# Designing a minibinder for an S24 family peptidase

The target is an S24 family peptidase from Lactobacillales: MKPSKDIGSLFNKLVPERQDKVYDFAEQQYNEQNNVIRMPKQHEVKVYGAVSAGTGEYLLDNEPEVMPFQGEVPDKYDFAVVVNGDSMLPLFENQQIIFVRKTTDIRSGQIVVVDYDQQAYVKKYISDEHSKRFVSLNKKYDDMPINVDHEAKAFGVVVL

The starting binder, our first template: MSNKDIKAYEVDFDPETNRVSAYFYYKNGARAIVYEDLNYLPVSSVELVDEDGEFVLKLKKKR

The two are predicted to dock like this:
């Protein structure tokens, strides 16, 4: 029988942040051998109302609701919103909390939160040689053209 | 904050992909969706349980 390594002495040499990582991994291993996966709370998150039904003014000017989030919170995000409706199925479900990085620099193929004619939406941004438009992933919804007839302003890019 | 802000929860398990979708419904109407990939674990079913304010997936192994 081989003597085991002294994990405790090695652990005690780590800085606290690295100690936390080692403990979390060991706890995960113990739980998995016992057929359990724990779903730890990540952070309190600030949720700034709904998209697809609100306005850009409400998205920026509303008091956020601070709530505990069950799930993974992105390292880099600026705010969260609630998806209202089914236009981004199957990617996002109705009432799902999603995370946004604030920027006006959007690129074709990104999922974005935008003010379109004074309403806030979550859509896919498409820019090609013929047009710019916001597209729903649910194909039963029409494209939203980006042209002089419509007022469009990006709030940010959804963090996936 | 605590799990008391969650009014309901449920789980969906896809045995073909070995993936879990956990749904958490908040009192304010919002929801969180947590995906867990079980990879190569030999799992036949899952249960989502609230153990004194902490949510856990309990796994049942394949025979």
């Amino acid at each position: 029988m081989k003597p085991s390594k002294d994990i405790g002495s090695l652990f005690n040499k780590l800085v606290p942040e690295r100690q936390d990582k080692v403990y979390d991994f060991a706890e995960q291993q113990y739980n998995e051998q016992n057929n359990v996966i724990r779903m730890p709370k990540q952070h309190e998150v600030k949720v700034y109302g709904a998209v697809s039904a609100g306005t850009g003014e409400y998205l920026l000017d509303n008091e956020p609701e601070v709530m505990p989030f069950q799930g993974e919170v992105p390292d880099k995000y600026d705010f969260a919103v609630v998806v209202n409706g089914d236009s981004m199925l199957p990617l996002f479900e109705n009432q799902q909390i999603i995370f946004v990085r604030k920027t006006t620099d959007i690129r074709s193929g990104q999922i974005v939160v935008v003010d379109y004619d004074q309403q806030a939406y979550v859509k896919k941004y498409i820019s090609d040689e013929h047009s710019k438009r916001f597209v729903s992933l649910n194909k039963k919804y029409d494209d939203m053209p980006i042209n002089v007839d419509h007022e469009a302003k990006a709030f940010g890019v959804v963090v996936l | 904050m605590s799990n008391k802000d969650i009014k309901a929860y449920e789980v969906d398990f896809d045995p073909e992909t070995n993936r879990v979708s956990a749904y958490f419904y908040y009192k304010n109407g919002a929801r969180a969706i947590v995906y867990e990939d079980l990879n190569y674990l030999p799992v036949s079913s899952v249960e989502l349980v609230d153990e004194d304010g902490e949510f856990v997936l309990k796994l049942k192994k394949k025979r």

Every structure and binding outcome here is a prediction, with no experimental measurement behind it.

## Candidate 1

We change the binder's alanine 22 to tyrosine, arginine 31 to alanine, leucine 57 to isoleucine and leucine 59 to lysine. On the target, the alanine grazes Met39, the arginine forms a salt bridge with Glu93, and the leucines pair backbones with Ile37 and Asn35. Would you call this a gain or a loss for binding?

A large predicted loss, and the template stays. No reliable bound structure emerges; removing the salt bridge may contribute.

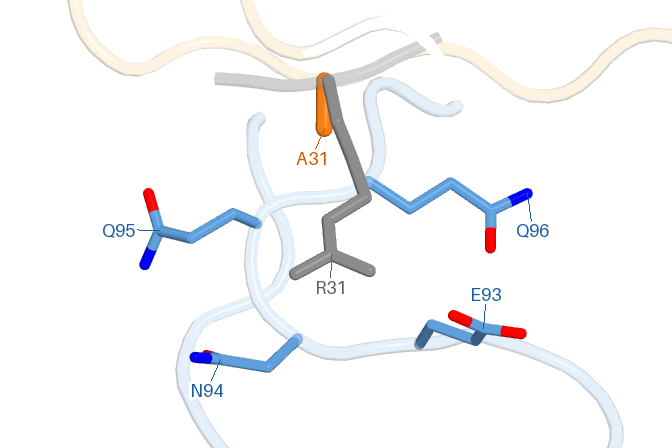
Arginine 31 (gray) to alanine (orange), overlaid on the template's pose, with target Glu93 through Gln96 in blue. The close-ups each come from a single predicted structure, whose polar contacts are dashed; a bond that most other predictions lack is treated as absent in the text.

## Candidate 2

Next come tyrosine 23 to arginine and glutamate 36 to arginine. The tyrosine hydrogen-bonds to target Glu93, and the glutamate rests against target Ile37. Is this predicted to strengthen or weaken binding?

It is predicted to strengthen it greatly, and becomes the template. Binder Arg23 and Arg36 form salt bridges with target Glu93 and Glu72 respectively. Matching these negative charges probably helps, though we cannot divide the credit.

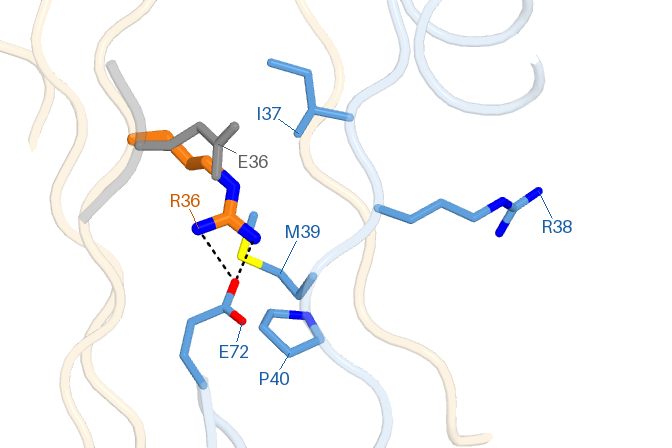
Glutamate 36 to arginine, beside target Ile37 and Glu72.

## Candidate 3

Take alanine 32 to methionine, isoleucine 33 to valine, leucine 57 to valine and leucine 59 to glutamine. On the target, the alanine touches Phe69, the isoleucine Glu93 and Gln96, and both leucines Ile37. Does this improve binding?

No, predicted binding is far worse. The complex cannot be modelled confidently, so crowding by methionine and thinner packing by the valines remain guesses.

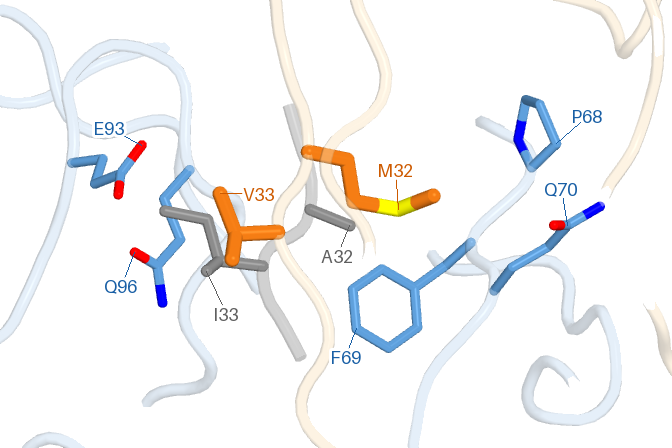
Alanine 32 to methionine and isoleucine 33 to valine, near target Phe69, Glu93 and Gln96.

## Candidate 4

Consider isoleucine 33 to leucine, against target Glu93 and Gln96, and arginine 36 to methionine, at the bridge to target Glu72. Can you tell me whether binding gets worse or better?

Worse, the prediction says. Leucine keeps the same partners, while methionine settles on target Met39. Being uncharged, it cannot keep the salt bridge, a likely cost.

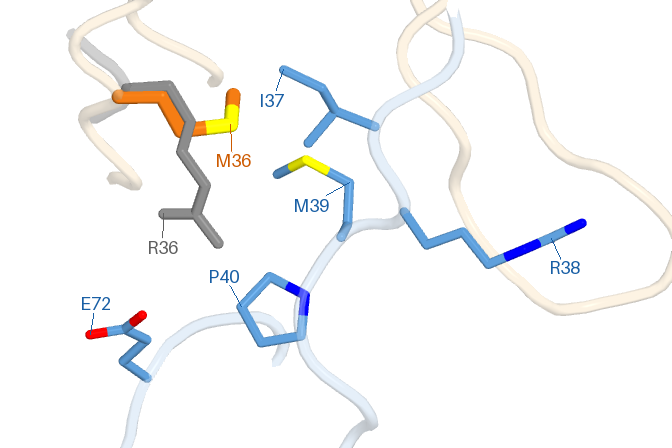
Arginine 36 to methionine, with target Met39 and Glu72.

## Candidate 5

We change alanine 22 to phenylalanine, phenylalanine 24 to tyrosine, arginine 31 to histidine and lysine 61 to asparagine. On the target, the first two sit by Met39, the arginine bridges to Glu93, and the lysine touches Asn35. Would the complex be more or less stable?

Much less stable, as modelled, despite new hydrogen bonds to target Gln70 and Asn35. Histidine, usually uncharged, hydrogen-bonds to target Glu93 without a salt bridge, which may explain part of the drop.

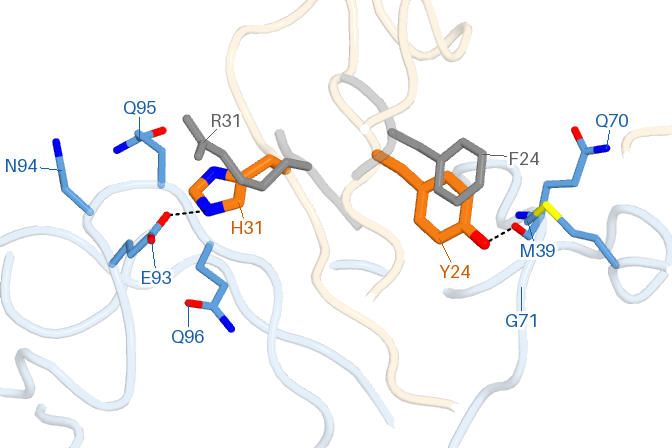
Arginine 31 to histidine and phenylalanine 24 to tyrosine, near target Glu93, Met39 and Gln70.

## Candidate 6

Now try arginine 31 to asparagine and glutamate 54 to tryptophan, replacing the charge partners of target Glu93 and Arg38. What verdict would you give?

Unfavourable; computed binding falls sharply. Tryptophan lies against target Arg38 and Lys41, but both positions lose their salt bridges, as does binder Arg23. The added packing apparently cannot compensate.

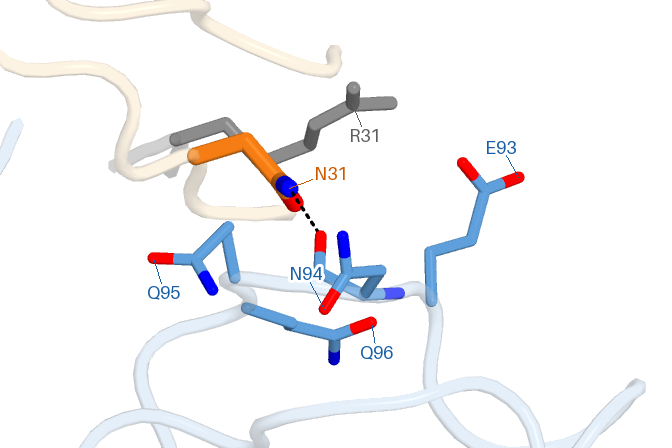
Arginine 31 to asparagine, beside target Glu93 through Gln96.

## Candidate 7

Here we have isoleucine 6 to asparagine, asparagine 28 to threonine, alanine 32 to leucine and isoleucine 33 to glutamate. The originals contact target Gln70, Glu65, Phe69 and Glu93 respectively. A gain or a loss, in your view?

A heavy predicted loss, with no trustworthy placement of the binder. Glutamate could be repelled by target Glu93, though any of these changes might contribute.

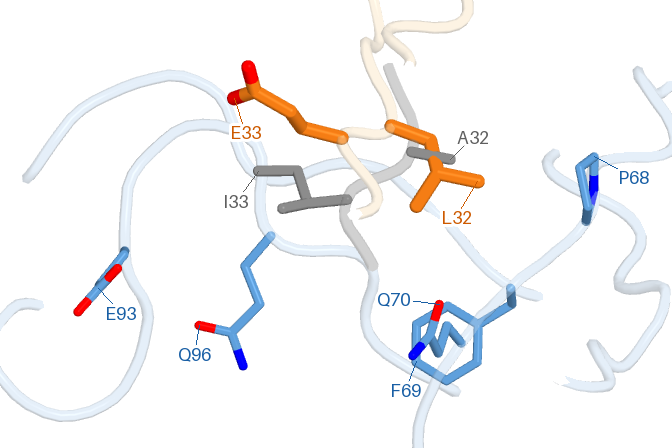
Alanine 32 to leucine and isoleucine 33 to glutamate, near target Phe69 and Glu93.

## Candidate 8

The changes are aspartate 5 to asparagine, in a loop touching target Pro68, and valine 56 to leucine, in a strand against target Val36 and Arg38. Should we expect stronger or weaker binding?

Much weaker, by prediction, and there is no dependable structure to explain why. Valine generally suits strands better than leucine, which might matter.

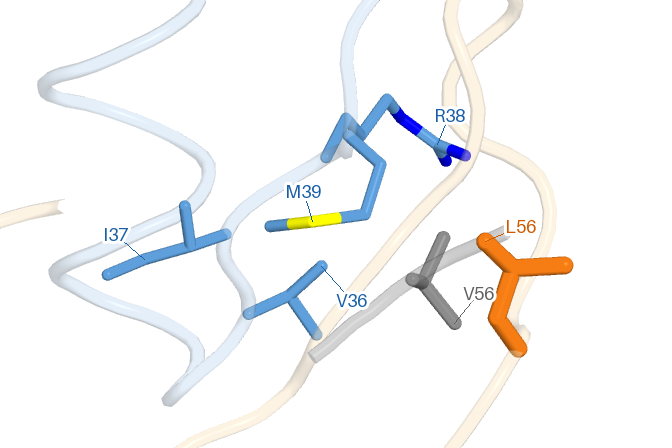
Valine 56 to leucine, overlaid on the template's pose beside target Val36 and Arg38.

## Candidate 9

Take glycine 29 to serine and arginine 31 to serine. The glycine skims target Gln95, and the arginine pairs with target Glu93. Does binding improve?

No, modelled binding worsens. Binder Ser31 preserves the backbone bonds to target Gln95 and Ile97 but offers no charge, so the missing salt bridge is a plausible cause.

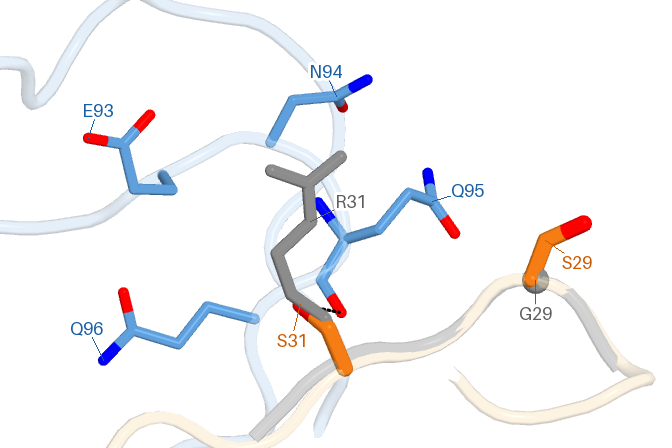
Arginine 31 to serine and glycine 29 to serine, with target Glu93 through Gln96.

## Candidate 10

Consider arginine 31 to lysine, opposite target Glu93, and alanine 32 to serine, against target Phe69. Does binding get worse or better?

Better, in the prediction, and this becomes the template. Lysine keeps the salt bridge, while serine stays against Phe69 and hydrogen-bonds to the target's Gln70 backbone. A small hydroxyl seems to suit this spot, though neither change is tested alone.

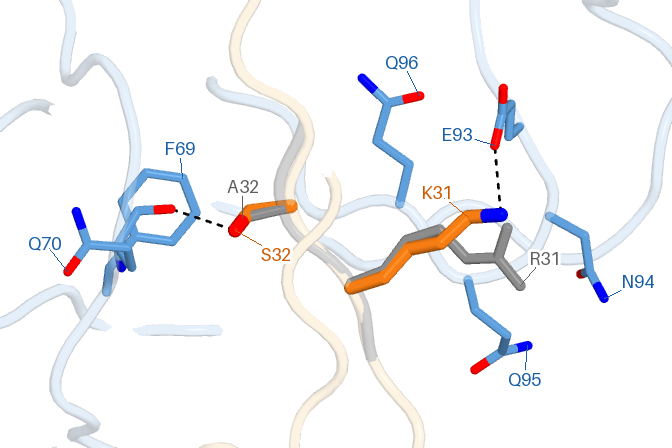
Arginine 31 to lysine and alanine 32 to serine, near target Glu93, Phe69 and Gln70.

## Candidate 11

We change serine 2 to proline, aspartate 5 to phenylalanine, asparagine 39 to serine and leucine 59 to isoleucine. The aspartate touches target Pro68 and the leucine target Asn35 and Ile37; the others have no lasting partner. Would the complex be more or less stable?

More stable, as computed, and all four changes enter the template. Phenylalanine covers target Met67 and Pro68, and isoleucine retains the backbone pairing with target Asn35. Burying the nonpolar Met67 and Pro68 patch may be the benefit.

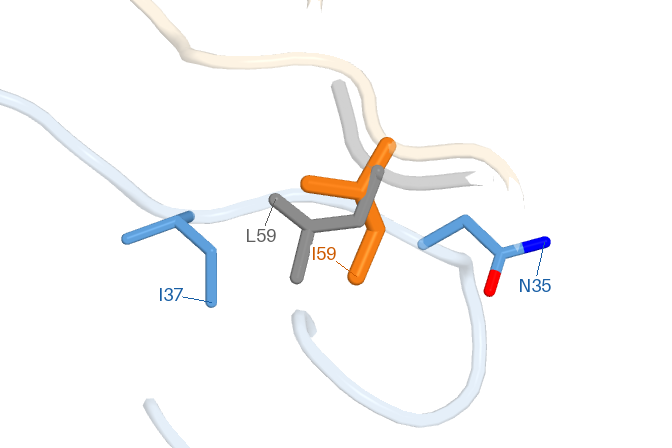
Leucine 59 to isoleucine, beside target Asn35 and Ile37.

## Candidate 12

Next are alanine 22 to methionine, at the edge of target Met39, and isoleucine 33 to tyrosine, against target Glu93 and Gln96. What is your verdict?

Unfavourable; predicted binding goes down. Methionine meets target Met39 and tyrosine hydrogen-bonds to target Glu93, but binder Asn3 and Phe5 lose contacts. The extra bulk may shift the binder.

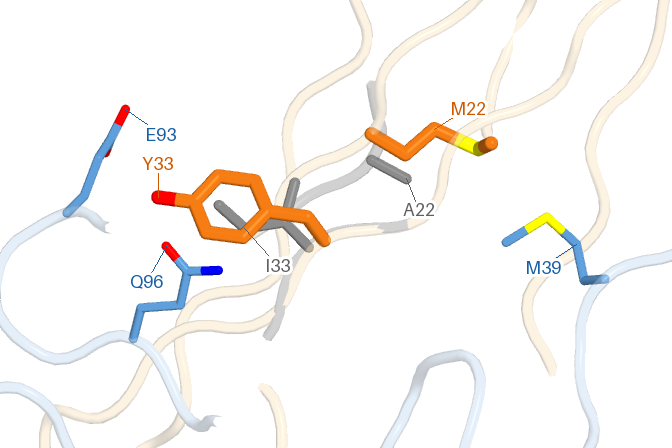
Isoleucine 33 to tyrosine and alanine 22 to methionine, with target Met39, Glu93 and Gln96.

## Candidate 13

Try tyrosine 40 to histidine and lysine 61 to arginine. Both originals hydrogen-bond to Glu32, in a target helix. Would you say gain or loss?

A wash for predicted binding, so the template stays. Those bonds survive, and arginine adds one to target Asn35 without evident benefit.

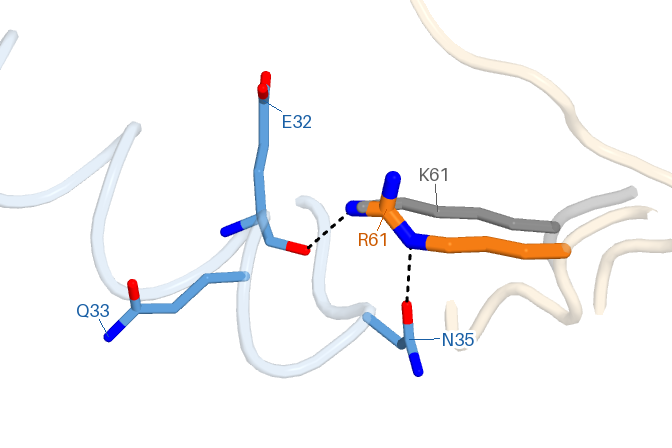
Lysine 61 to arginine, near target Glu32 and Asn35.

## Candidate 14

Now come arginine 23 to lysine and glutamate 54 to aspartate, at the salt bridges to target Glu93 and Arg38. Is binding predicted to strengthen or weaken?

Neither; predicted binding holds, and we keep the template. Lysine maintains its bridge, while the shorter aspartate loses contact. That bridge may be dispensable, or offset by new contacts from binder Met1 and Asn3.

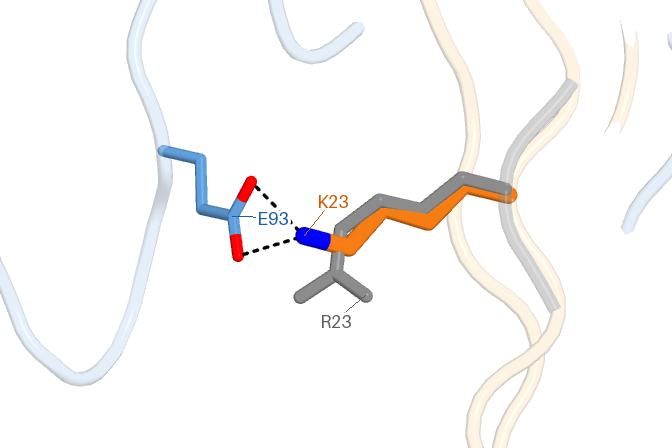
Arginine 23 to lysine, opposite target Glu93.

## Candidate 15

Take valine 34 to asparagine and isoleucine 59 to glutamine. The valine nestles against target Met39, Pro40 and Gly71, the isoleucine against target Asn35. Does this improve binding?

No, computed binding is much worse. Asparagine bonds to the target backbone at Gln70 and Glu72 but leaves Pro40 and Gly71; glutamine keeps its backbone pairing. These polar groups may not repay the cost of shedding water.

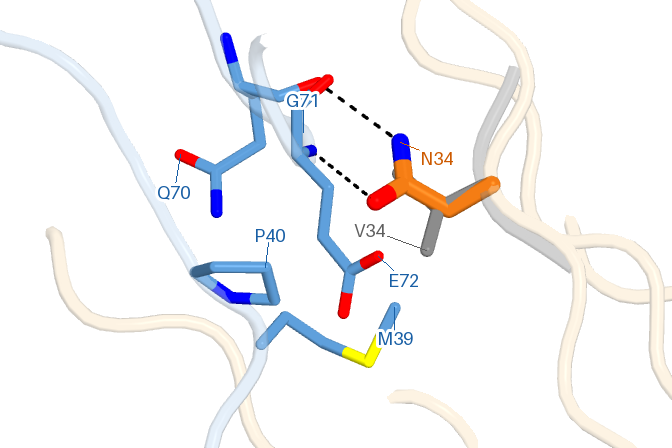
Valine 34 to asparagine, among target Met39, Pro40, Gln70 and Glu72.

## Candidate 16

In a binder loop we change tyrosine 40 to histidine, at target Glu32, and proline 42 to glycine, which has no regular target contact. Worse or better, would you think?

Most likely neither, by prediction, and the template stands. Histidine reproduces tyrosine's hydrogen bond and packing, suggesting that either polar ring serves.

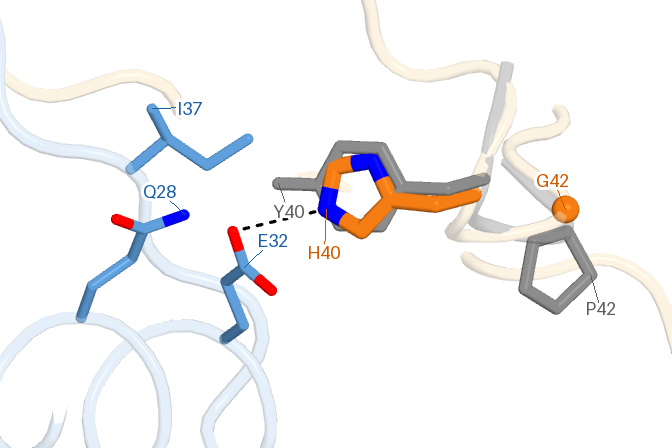
Tyrosine 40 to histidine and proline 42 to glycine, near target Gln28, Glu32 and Ile37.

## Candidate 17

Consider asparagine 3 to tyrosine, serine 32 to methionine, valine 34 to serine and leucine 57 to phenylalanine. On the target, the asparagine bonds to Gln42 and Pro68, the serine bonds to Gln70, and the others touch Met39. Would the complex be more or less stable?

Less stable, as modelled. Methionine reaches target Val45, Met67 and Ile97, and phenylalanine keeps leucine's partners. However, the hydrogen bonds from binder positions 3 and 32 vanish along with valine's packing, perhaps outweighing the gains.

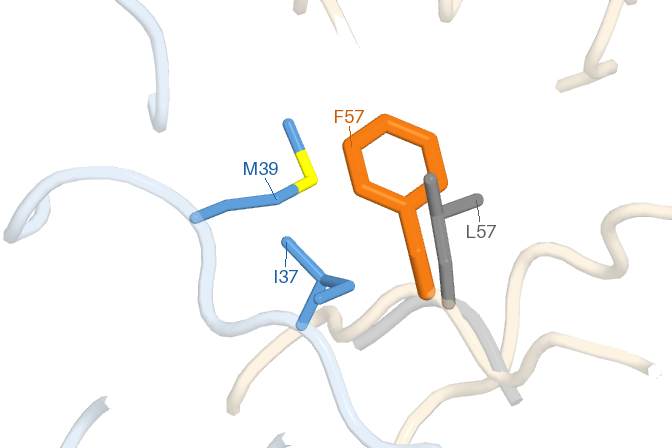
Leucine 57 to phenylalanine, against target Ile37 and Met39.

## Candidate 18

We change alanine 30 to leucine, against target Val82 and Ile97, and lysine 61 to arginine, at the target's Glu32 backbone. What verdict do you give?

Neutral; predicted binding is flat, and neither change is kept. Leucine touches the same residues as alanine, and arginine again reaches target Asn35. Contacts lost by binder Asn3 and Asn28 may cancel any benefit.

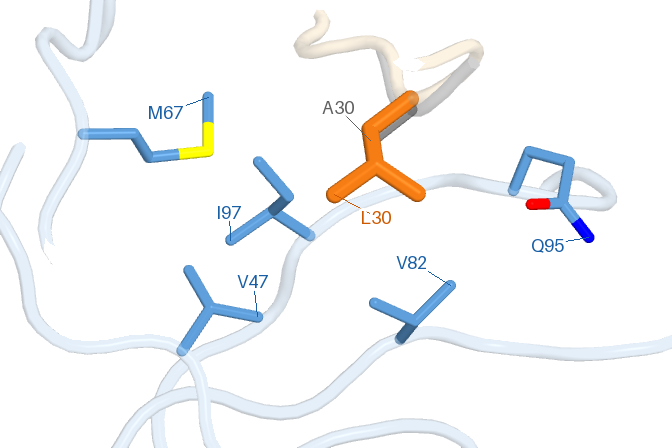
Alanine 30 to leucine, with target Val82 and Ile97.

## What this target wants

The best design is candidate 11, which also carries the changes of candidates 2 and 10 and is predicted to bind far better than the start: MPNKFIKAYEVDFDPETNRVSARFYYKNGAKSIVYRDLSYLPVSSVELVDEDGEFVLKIKKKR

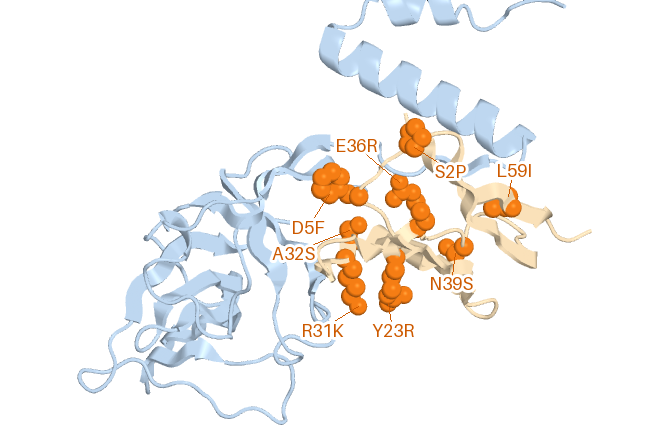
The final complex, with the target pale blue, the binder pale orange and side chains that differ from the start as orange spheres.

The predictions favour a binder anchored by backbone pairing: its positions 55, 57 and 59 run along target Met39, Ile37 and Asn35, and its position 31 meets target Gln95 and Ile97. They also favour positive side chains at binder positions 23 and 31, facing target Glu93, and at 36, facing target Glu72.

For packing, the preferred binder has Phe5 over target Met67 and Pro68, a small Ser32 beside target Phe69 and Gln70, and nonpolar Ile33, Val34, Val56, Leu57 and Ile59. Binder positions 30, 40 and 61 appear to tolerate the replacements tried.

The predictions discourage removing the binder's charge at 31 or 36, adding bulk at 22 or 32, replacing Ile33, and putting polar groups at 34 or 59. Because every candidate combines changes, each of these preferences is an inference.